# Questions at an interface: a nanobody against an anti-sigma factor

An arginine, long, positively charged and rich in hydrogen-bond donors, sits on a strand of our target, an anti-sigma factor from Acidimicrobiales. What should a nanobody put against it and its neighbours?

The target sequence: MRRLLTIIACGSLLAGCGATPQSNSGSADASFPSVVAATASRQDDGWKIDVTISSPYDSPERYADAWRVLAPDGTELAVRILTHDHANEQPFTRSKSGIEIPADVAMVTIEGRDLINGWGGDTLEVELER

The starting nanobody: QVQLVESGGGLVQAGGSLRLSCAASGFAPSPNSRAWYRQAPGKEREWVAAIVEGHVGYKYADSVKGRFTISRDNAKNTVYLQMNSLKPEDTAVYYCYVSMFDEYWGQGTQVTVSA

Here is the predicted structure of the unmutated complex.
């Protein structure tokens, strides 16, 4: 099945502009969450990271279903699971504690995941203040 | 204080059944979702099933579809996992999980399926 790009003219009101169907291959306009804010704090048992996600496309069938913490070399240090849509809570903040981050890592990248499309979307780099 | 308590684990022969329970207490408001995870010895923790309030319905990992059924009793704030046709590879510690601002894990209940 091919990507459909269509159409002109939609001005819409409803039914969506571009009323004819539009498929895409995954990009900033695909359904991926955006990481819009993050705070990292050191605690006795590791790091706590609070992450704010914007996923305005969320619905019960399709939503941001995780975010992760990546070391600069791409190592996945932690994953925070999101078990349902947040269609009525956008943007939303969720926390993970007890994250083990190697002492030689000064910065991490936060990346969201969409239930269907996987990891992607706008990321955020967070400097770790030790 | 919030609490998740799993129960119902045990030893069972292959082909048998168990029903796990996850009771939630101290949450305000009550969680609108609950998930089951499991961790076999030497393996990563893996997702098994989830229930989300509303019409999203129930979700299952492929390895358990058709054998496991998740359900809820809202009056008791309890979610159940009915496990039928159990196989030795279902042997694991089963954890209840709630995702709110913070994440919450239960302590786990051991399920052992002997050949």
């Amino acid at each position: 099945m091919r990507r459909l790009l269509t159409i002109i003219a939609c001005g819409s009101l409803l039914a969506g502009c571009g009323a004819t169907p539009q498929s895409n291959s995954g990009s900033a306009d695909a359904s991926f969450p955006s990481v819009v804010a993050a705070t990292a704090s050191r605690q006795d048992d590791g790091w706590k990271i609070d992450v704010t996600i914007s996923s305005p496309y969320d619905s019960p069938e399709r939503y941001a279903d995780a975010w992760r913490v990546l070391a600069p070399d791409g190592t996945e240090l932690a994953v925070r699971i999101l078990t349902h849509d947040h269609a009525n809570e956008q943007p939303f903040t969720r926390s993970k504690s007890g994250i083990e981050i190697p002492a030689d890592v000064a910065m991490v990248t936060i990346e969201g995941r969409d239930l269907i499309n996987g990891w992607g979307g706008d990321t955020l780099e967070v400097e770790l203040e030790r | 204080q919030v609490q998740l308590v799993e129960s119902g684990g045990g030893l069972v022969q292959a082909g048998g059944s168990l029903r796990l329970s996850c009771a939630a207490s101290g949450f305000a408001p009550s969680p609108n979702s609950r998930a089951w995870y499991r961790q076999a010895p030497g393996k990563e923790r893996e997702w098994v099933a989830a229930i989300v309030e509303g019409h999203v319905g129930y979700k299952y990992a492929d390895s358990v579809k058709g054998r496991f059924t998740i359900s809820r009793d809202n009056a008791k704030n309890t979610v159940y996992l009915q496990m039928n046709s159990l196989k030795p590879e279902d042997t694991a510690v089963y954890y209840c999980y709630v995702s709110m601002f913070d994440e919450y894990w239960g302590q786990g209940t051991q399920v052992t399926v002997s050949a």

All structures and binding changes here are computed, not measured. Numbering is sequential along each chain and follows no antibody scheme.

That arginine is target Arg80. The binder's CDR3 loop, from Tyr97 to Glu103, meets it and reaches target Ile81, Thr83, Ser95 and Lys96, while CDR1 and CDR2 touch the target loop holding Thr83 and His84. Each variant is made from, and compared with, the best design so far, the current lead.

## 1. Position 99

Is binding gained or reduced with serine 99 to arginine, in CDR3?

Prediction: Greatly reduced.

Binder Ser99 hydrogen-bonds to target Arg80 and the backbone of Ile81. With arginine, the model finds no convincing way to dock. A long positive side chain probably crowds this spot and repels Arg80. The starting design remains the lead.

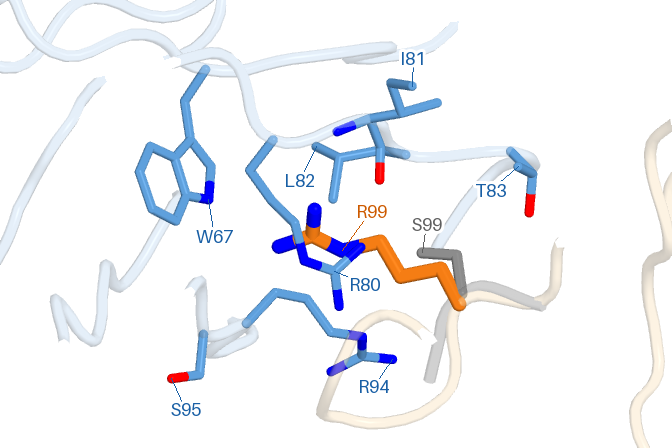
Serine 99 to arginine, overlaid on the earlier pose, with the old side chain gray, the new one orange, and target residues including Arg80, Ile81 and Thr83 blue. The close-ups each come from a single predicted structure, whose polar contacts are dashed; only those that persist from model to model count as bonds in the text.

## 2. Positions 97 and 101

Do tyrosine 97 to valine and phenylalanine 101 to glutamate, both in CDR3, raise affinity?

Prediction: No, they reduce it sharply.

Binder Tyr97 rests against target Ile81 and Thr83 and bonds to the Ile81 backbone, while Phe101 lies against target Thr93 and Ser95. The variant cannot be placed reliably. Losing either ring might be responsible.

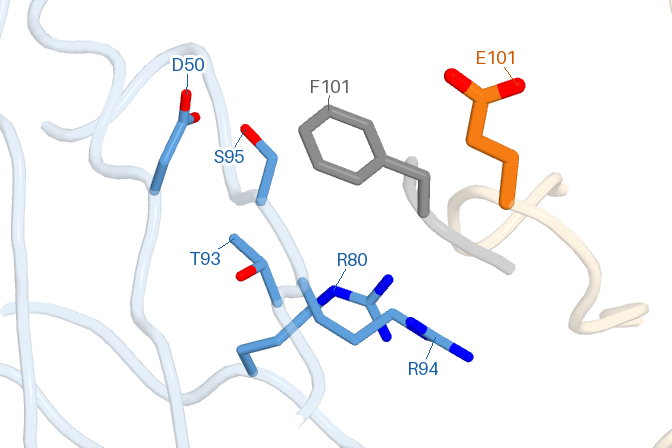
Phenylalanine 101 to glutamate, overlaid on the earlier pose near target Arg80, Thr93 and Ser95.

## 3. Positions 32 and 101

Do asparagine 32 to histidine, in CDR1, and phenylalanine 101 to aspartate leave binding intact?

Prediction: Yes, and they improve it.

Binder Asn32 only grazes target His84, whereas His32 packs against and hydrogen-bonds to target Arg94. Binder Asp101 keeps the backbone hydrogen bonds to target Arg80 and Ser95, so the phenyl ring appears dispensable. Neighbouring contacts also rearrange, and neither substitution can claim the credit alone. Both are carried forward.

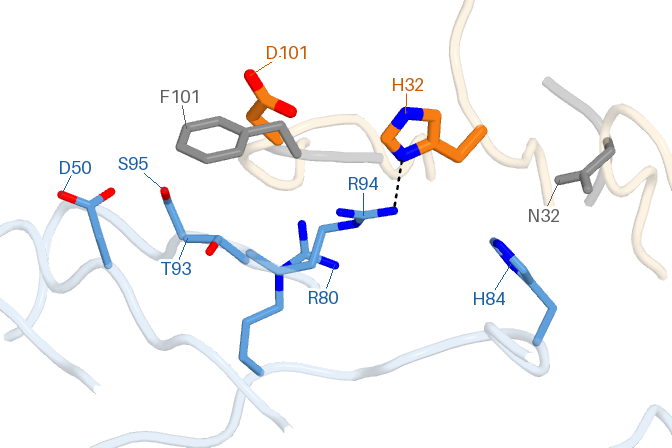
Phenylalanine 101 to aspartate and asparagine 32 to histidine, with target Arg80, His84, Arg94 and Ser95.

## 4. Position 33

If serine 33 to aspartate, in CDR1, is the only difference from the current lead, does binding remain the same?

Prediction: No, it increases.

Binder Ser33 hydrogen-bonds to target Thr83. Aspartate keeps that bond, packs against Thr83 and also bonds to target His84, plausibly because a carboxylate reaches farther and offers another acceptor. Elsewhere, binder Glu103 gains a bond to the target's Ile81 backbone, while binder His32 and His55 let go of target Arg94 and Asp85. Asp33 joins the lead.

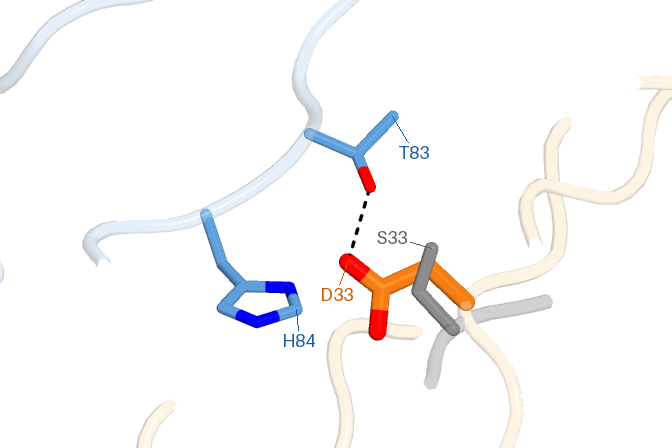
Serine 33 to aspartate, beside target Thr83 and His84.

## 5. Positions 97 and 103

Is binding gained or reduced with tyrosine 97 to phenylalanine and glutamate 103 to tryptophan?

Prediction: Reduced, by a wide margin.

Binder Tyr97 packs against target Ile81 and Thr83, and Glu103 lies along target Arg80 and forms a salt bridge with Lys96. No dependable complex emerges for the variant. Trading that charge for a bulky ring looks costly, though the missing tyrosine hydroxyl may matter too.

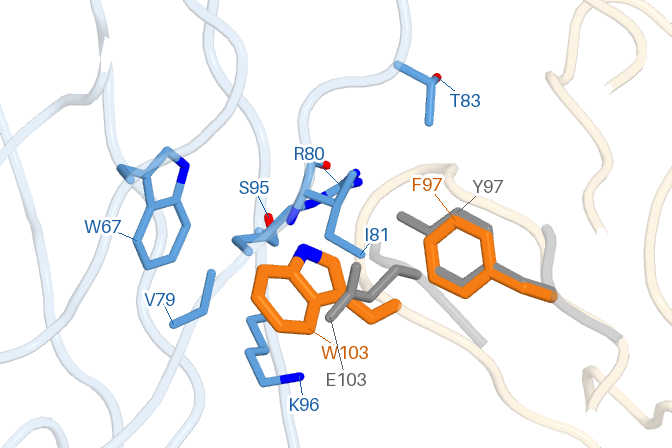
Glutamate 103 to tryptophan and tyrosine 97 to phenylalanine, overlaid on the earlier pose near target Arg80, Ile81 and Lys96.

## 6. Position 99

Is serine 99 to leucine a gain-of-affinity substitution?

Prediction: No, it reduces affinity severely.

Leucine cannot replace the hydrogen bond from binder Ser99 to target Arg80, and the docking becomes uncertain. Taken with the arginine result, this suggests a tight, polar spot.

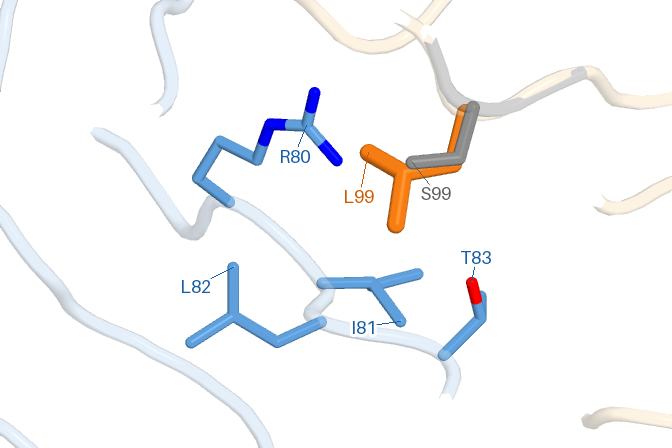
Serine 99 to leucine, overlaid on the earlier pose near target Arg80, Ile81 and Thr83.

## 7. Positions 33 and 102

Do aspartate 33 to alanine and aspartate 102 to leucine leave binding intact?

Prediction: No, they impair it badly.

Binder Ala33 merely brushes target Thr83 and His84, where aspartate makes hydrogen bonds. In CDR3, Leu102 still lies against target Ser95 and Lys96 but loses the bonds to Arg80 and Ser97. Packing alone seems a poor replacement for these polar contacts.

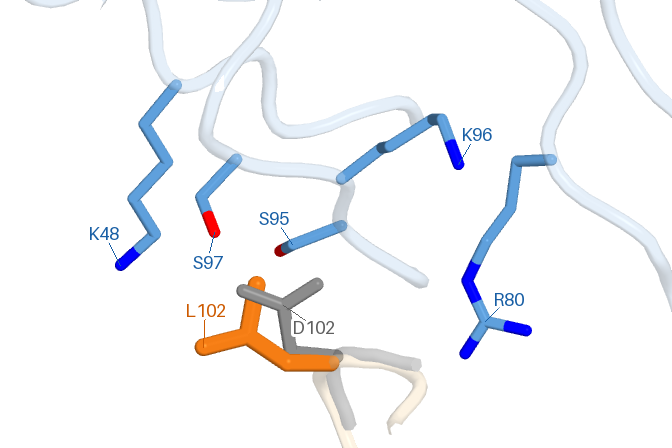
Aspartate 102 to leucine, with target Arg80, Ser95, Lys96 and Ser97.

## 8. Positions 97 and 100

If only tyrosine 97 to methionine and methionine 100 to tyrosine separate a variant from the current lead, does binding remain the same?

Prediction: No, it decreases steeply.

Binder Met97 still packs against target Ile81 and Thr83, and Tyr100 preserves the backbone bond to target Arg80. The contacts do not explain this loss.

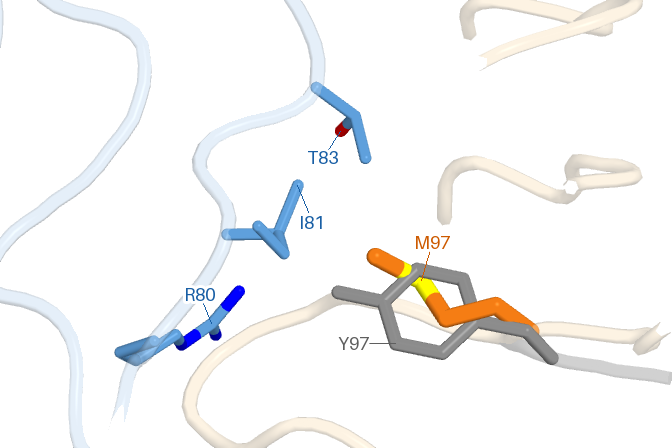
Tyrosine 97 to methionine, with target Arg80, Ile81 and Thr83.

## 9. Positions 33 and 97

Is binding gained or reduced with aspartate 33 to tyrosine and tyrosine 97 to tryptophan?

Prediction: Much reduced.

Binder Asp33 and Tyr97 both press against target Thr83. With both enlarged, the model settles on no trustworthy arrangement. Crowding is a plausible cause, as is losing the aspartate's bonds to target Thr83 and His84.

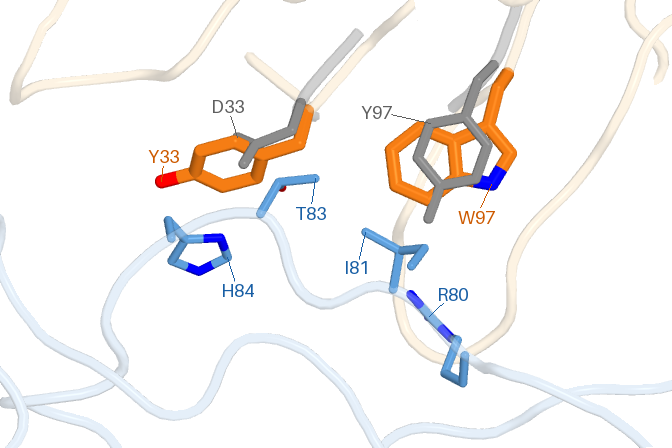
Tyrosine 97 to tryptophan and aspartate 33 to tyrosine, with target Ile81, Thr83 and His84.

## 10. Position 102

Is aspartate 102 to glutamate a gain-of-affinity substitution?

Prediction: No, affinity falls a long way.

Binder Glu102 gains a salt bridge with target Lys48 and retains the bonds to Arg80 and Ser97. However, it no longer packs against target Lys96, and binder Glu103 loses its bond to the target's Ile81 backbone. The charge is unchanged, so the extra methylene presumably disturbs the loop's fit. A new salt bridge need not mean a better design.

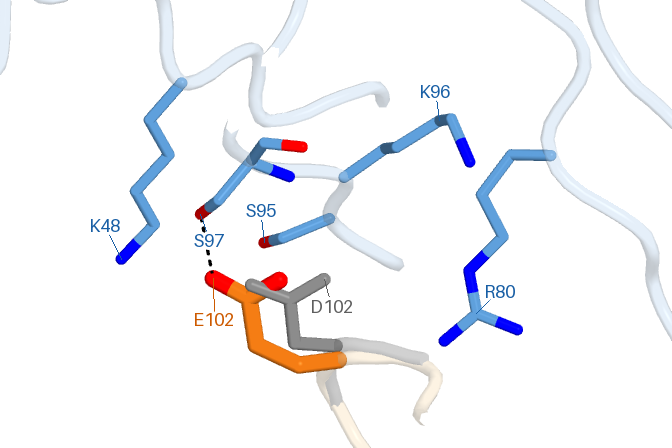
Aspartate 102 to glutamate, with target Lys48, Arg80, Lys96 and Ser97.

## 11. Positions 52 and 99

Do valine 52 to isoleucine, in CDR2, and serine 99 to aspartate leave binding intact?

Prediction: Yes, and they strengthen it.

Where serine offers target Arg80 a hydrogen bond, binder Asp99 makes a salt bridge. It also packs against target Thr83 and bonds to its side chain and backbone. Binder Ile52 only skims target Thr83 and His84, whereas valine packs against His84. The compact acid is the likelier contributor, though it is not tested alone. Both substitutions enter the lead.

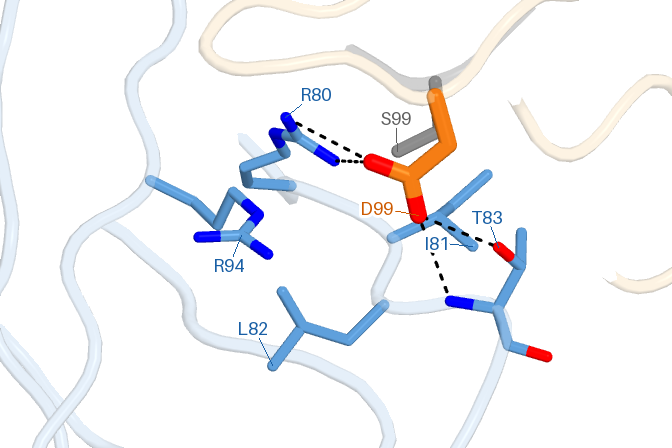
Serine 99 to aspartate, with target Arg80, Ile81 and Thr83.

## 12. Positions 97 and 103

With tyrosine 97 to aspartate and glutamate 103 to aspartate as the only changes, does binding remain the same?

Prediction: No, it decreases greatly.

Binder Tyr97 bonds to the target's Ile81 backbone and leans on Thr83, while Glu103 pairs with target Lys96. The variant has no reliable placement. The shorter side chains may fail to reach these partners, so adding acid is apparently not enough.

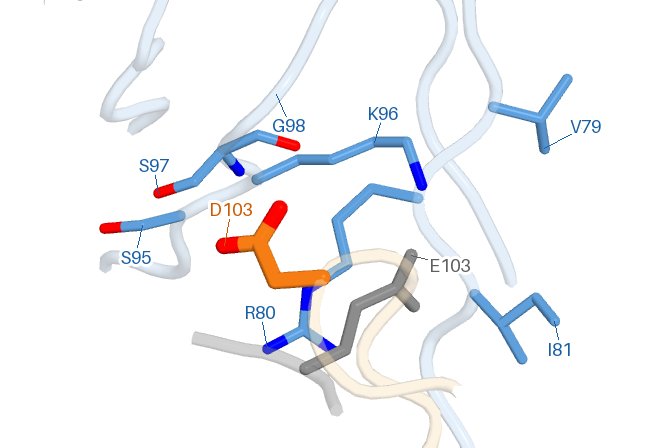
Glutamate 103 to aspartate, overlaid on the earlier pose near target Arg80, Ile81 and Lys96.

## 13. Positions 101 and 102

Is binding gained or reduced with aspartate 101 to valine and aspartate 102 to glutamate?

Prediction: Reduced.

Binder Val101 retains the backbone bonds to target Arg80 and Ser95. Glu102 reaches target Lys48 but gives up contacts with Arg80, Lys96 and the Ser97 backbone, and the nanobody shifts. This echoes variant 10, although valine may contribute.

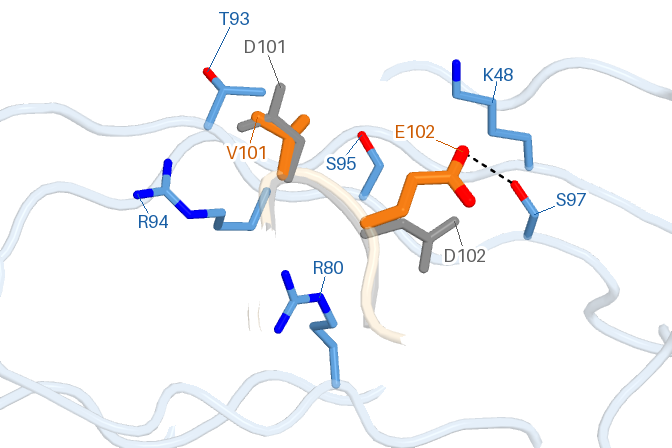
Aspartate 102 to glutamate and aspartate 101 to valine, with the old binder overlaid on the new pose near target Lys48, Arg80 and Ser95.

## 14. Positions 53 and 99

Do glutamate 53 to arginine, in CDR2, and aspartate 99 to asparagine bring a gain in affinity?

Prediction: No, they lower it.

Binder Arg53 rests against target His84, where glutamate has no lasting contact. Asn99 hydrogen-bonds to target Arg80 and Thr83 but loses the salt bridge, along with the packing and backbone bond at Thr83. Since asparagine is about aspartate's size, charge probably matters here, though Arg53 could share the blame.

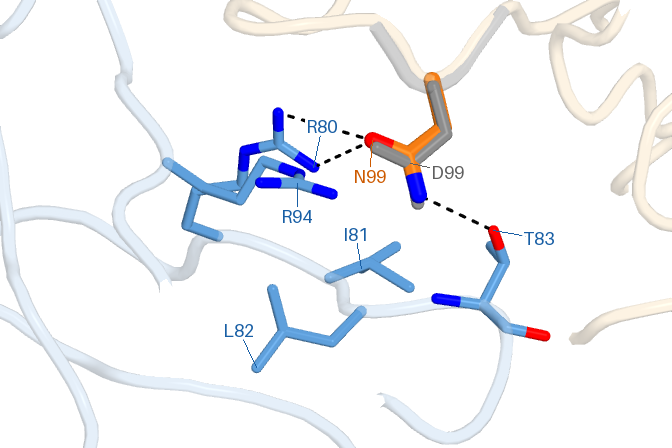
Aspartate 99 to asparagine, with target Arg80, Thr83 and Arg94.

## 15. Positions 99 and 102

Do aspartate 99 to threonine and aspartate 102 to asparagine leave binding intact?

Prediction: No, they weaken it drastically.

Binder Thr99 makes a hydrogen bond to target Arg80 in place of the salt bridge, and Asn102 loses contact with target Lys96 and the Ser97 backbone. The nanobody moves, and its Tyr97 no longer bonds to target Ile81. Neutralizing both acids likely suits this basic surface poorly.

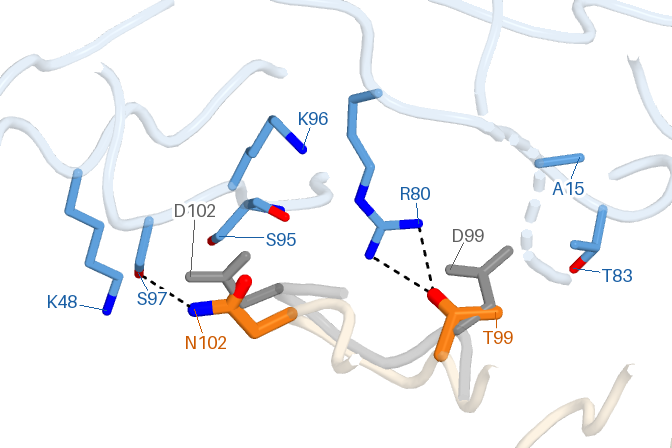
Aspartate 102 to asparagine and aspartate 99 to threonine, with the old binder overlaid on the new pose near target Arg80, Thr83 and Lys96.

## 16. Positions 53 and 102

If glutamate 53 to valine and aspartate 102 to glutamate are the only differences from the current lead, does binding remain the same?

Prediction: No, it decreases.

Binder Val53 adds just a faint touch on target His84. Glu102 again pairs with target Lys48 while losing Arg80, Lys96 and the Ser97 backbone, and the pose changes. The longer acid is again the likely cause.

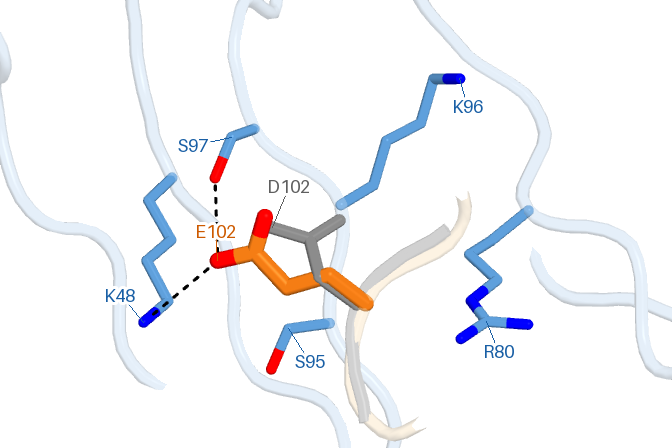
Aspartate 102 to glutamate, among target Lys48, Arg80, Ser95 and Ser97.

## What does this target want?

The best design is variant 11, predicted to bind far better than the start. It carries His32, Asp33, Ile52, Asp99 and Asp101.

Its sequence: QVQLVESGGGLVQAGGSLRLSCAASGFAPSPHDRAWYRQAPGKEREWVAAIIEGHVGYKYADSVKGRFTISRDNAKNTVYLQMNSLKPEDTAVYYCYVDMDDEYWGQGTQVTVSA

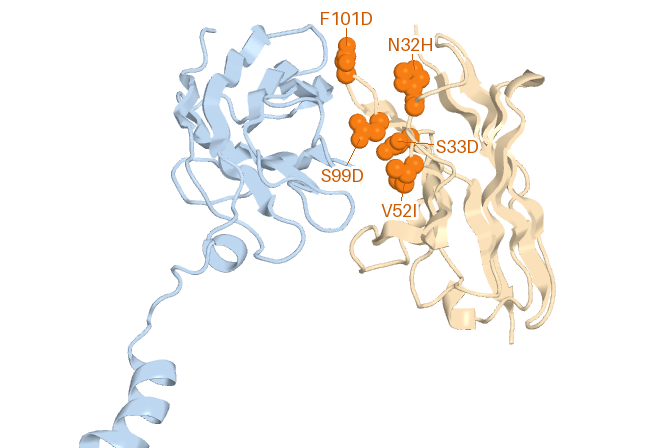
The whole final complex, with the target pale blue, the binder pale orange and side chains that differ from the start as orange spheres.

The predictions favor precisely placed acids on the binder: Asp33 against target Thr83 and His84, Asp99 against target Arg80 and Thr83, Asp102 along target Ser95 to Ser97, and Glu103 paired with target Lys96. Binder positions 100 and 101 contribute through their backbones, leaving their side-chain preferences less clear. Framework Tyr37 and Trp105 supply aromatic packing against target Ile81. The predictions also favor keeping binder Tyr97, although every replacement comes with another substitution.

They argue against bulky or positive residues at binder position 99, against lengthening Asp102 and, less directly, against neutralizing the acids at 33, 99, 102 and 103. On this basic surface, the model favors negative charge on a side chain whose length fits its partner.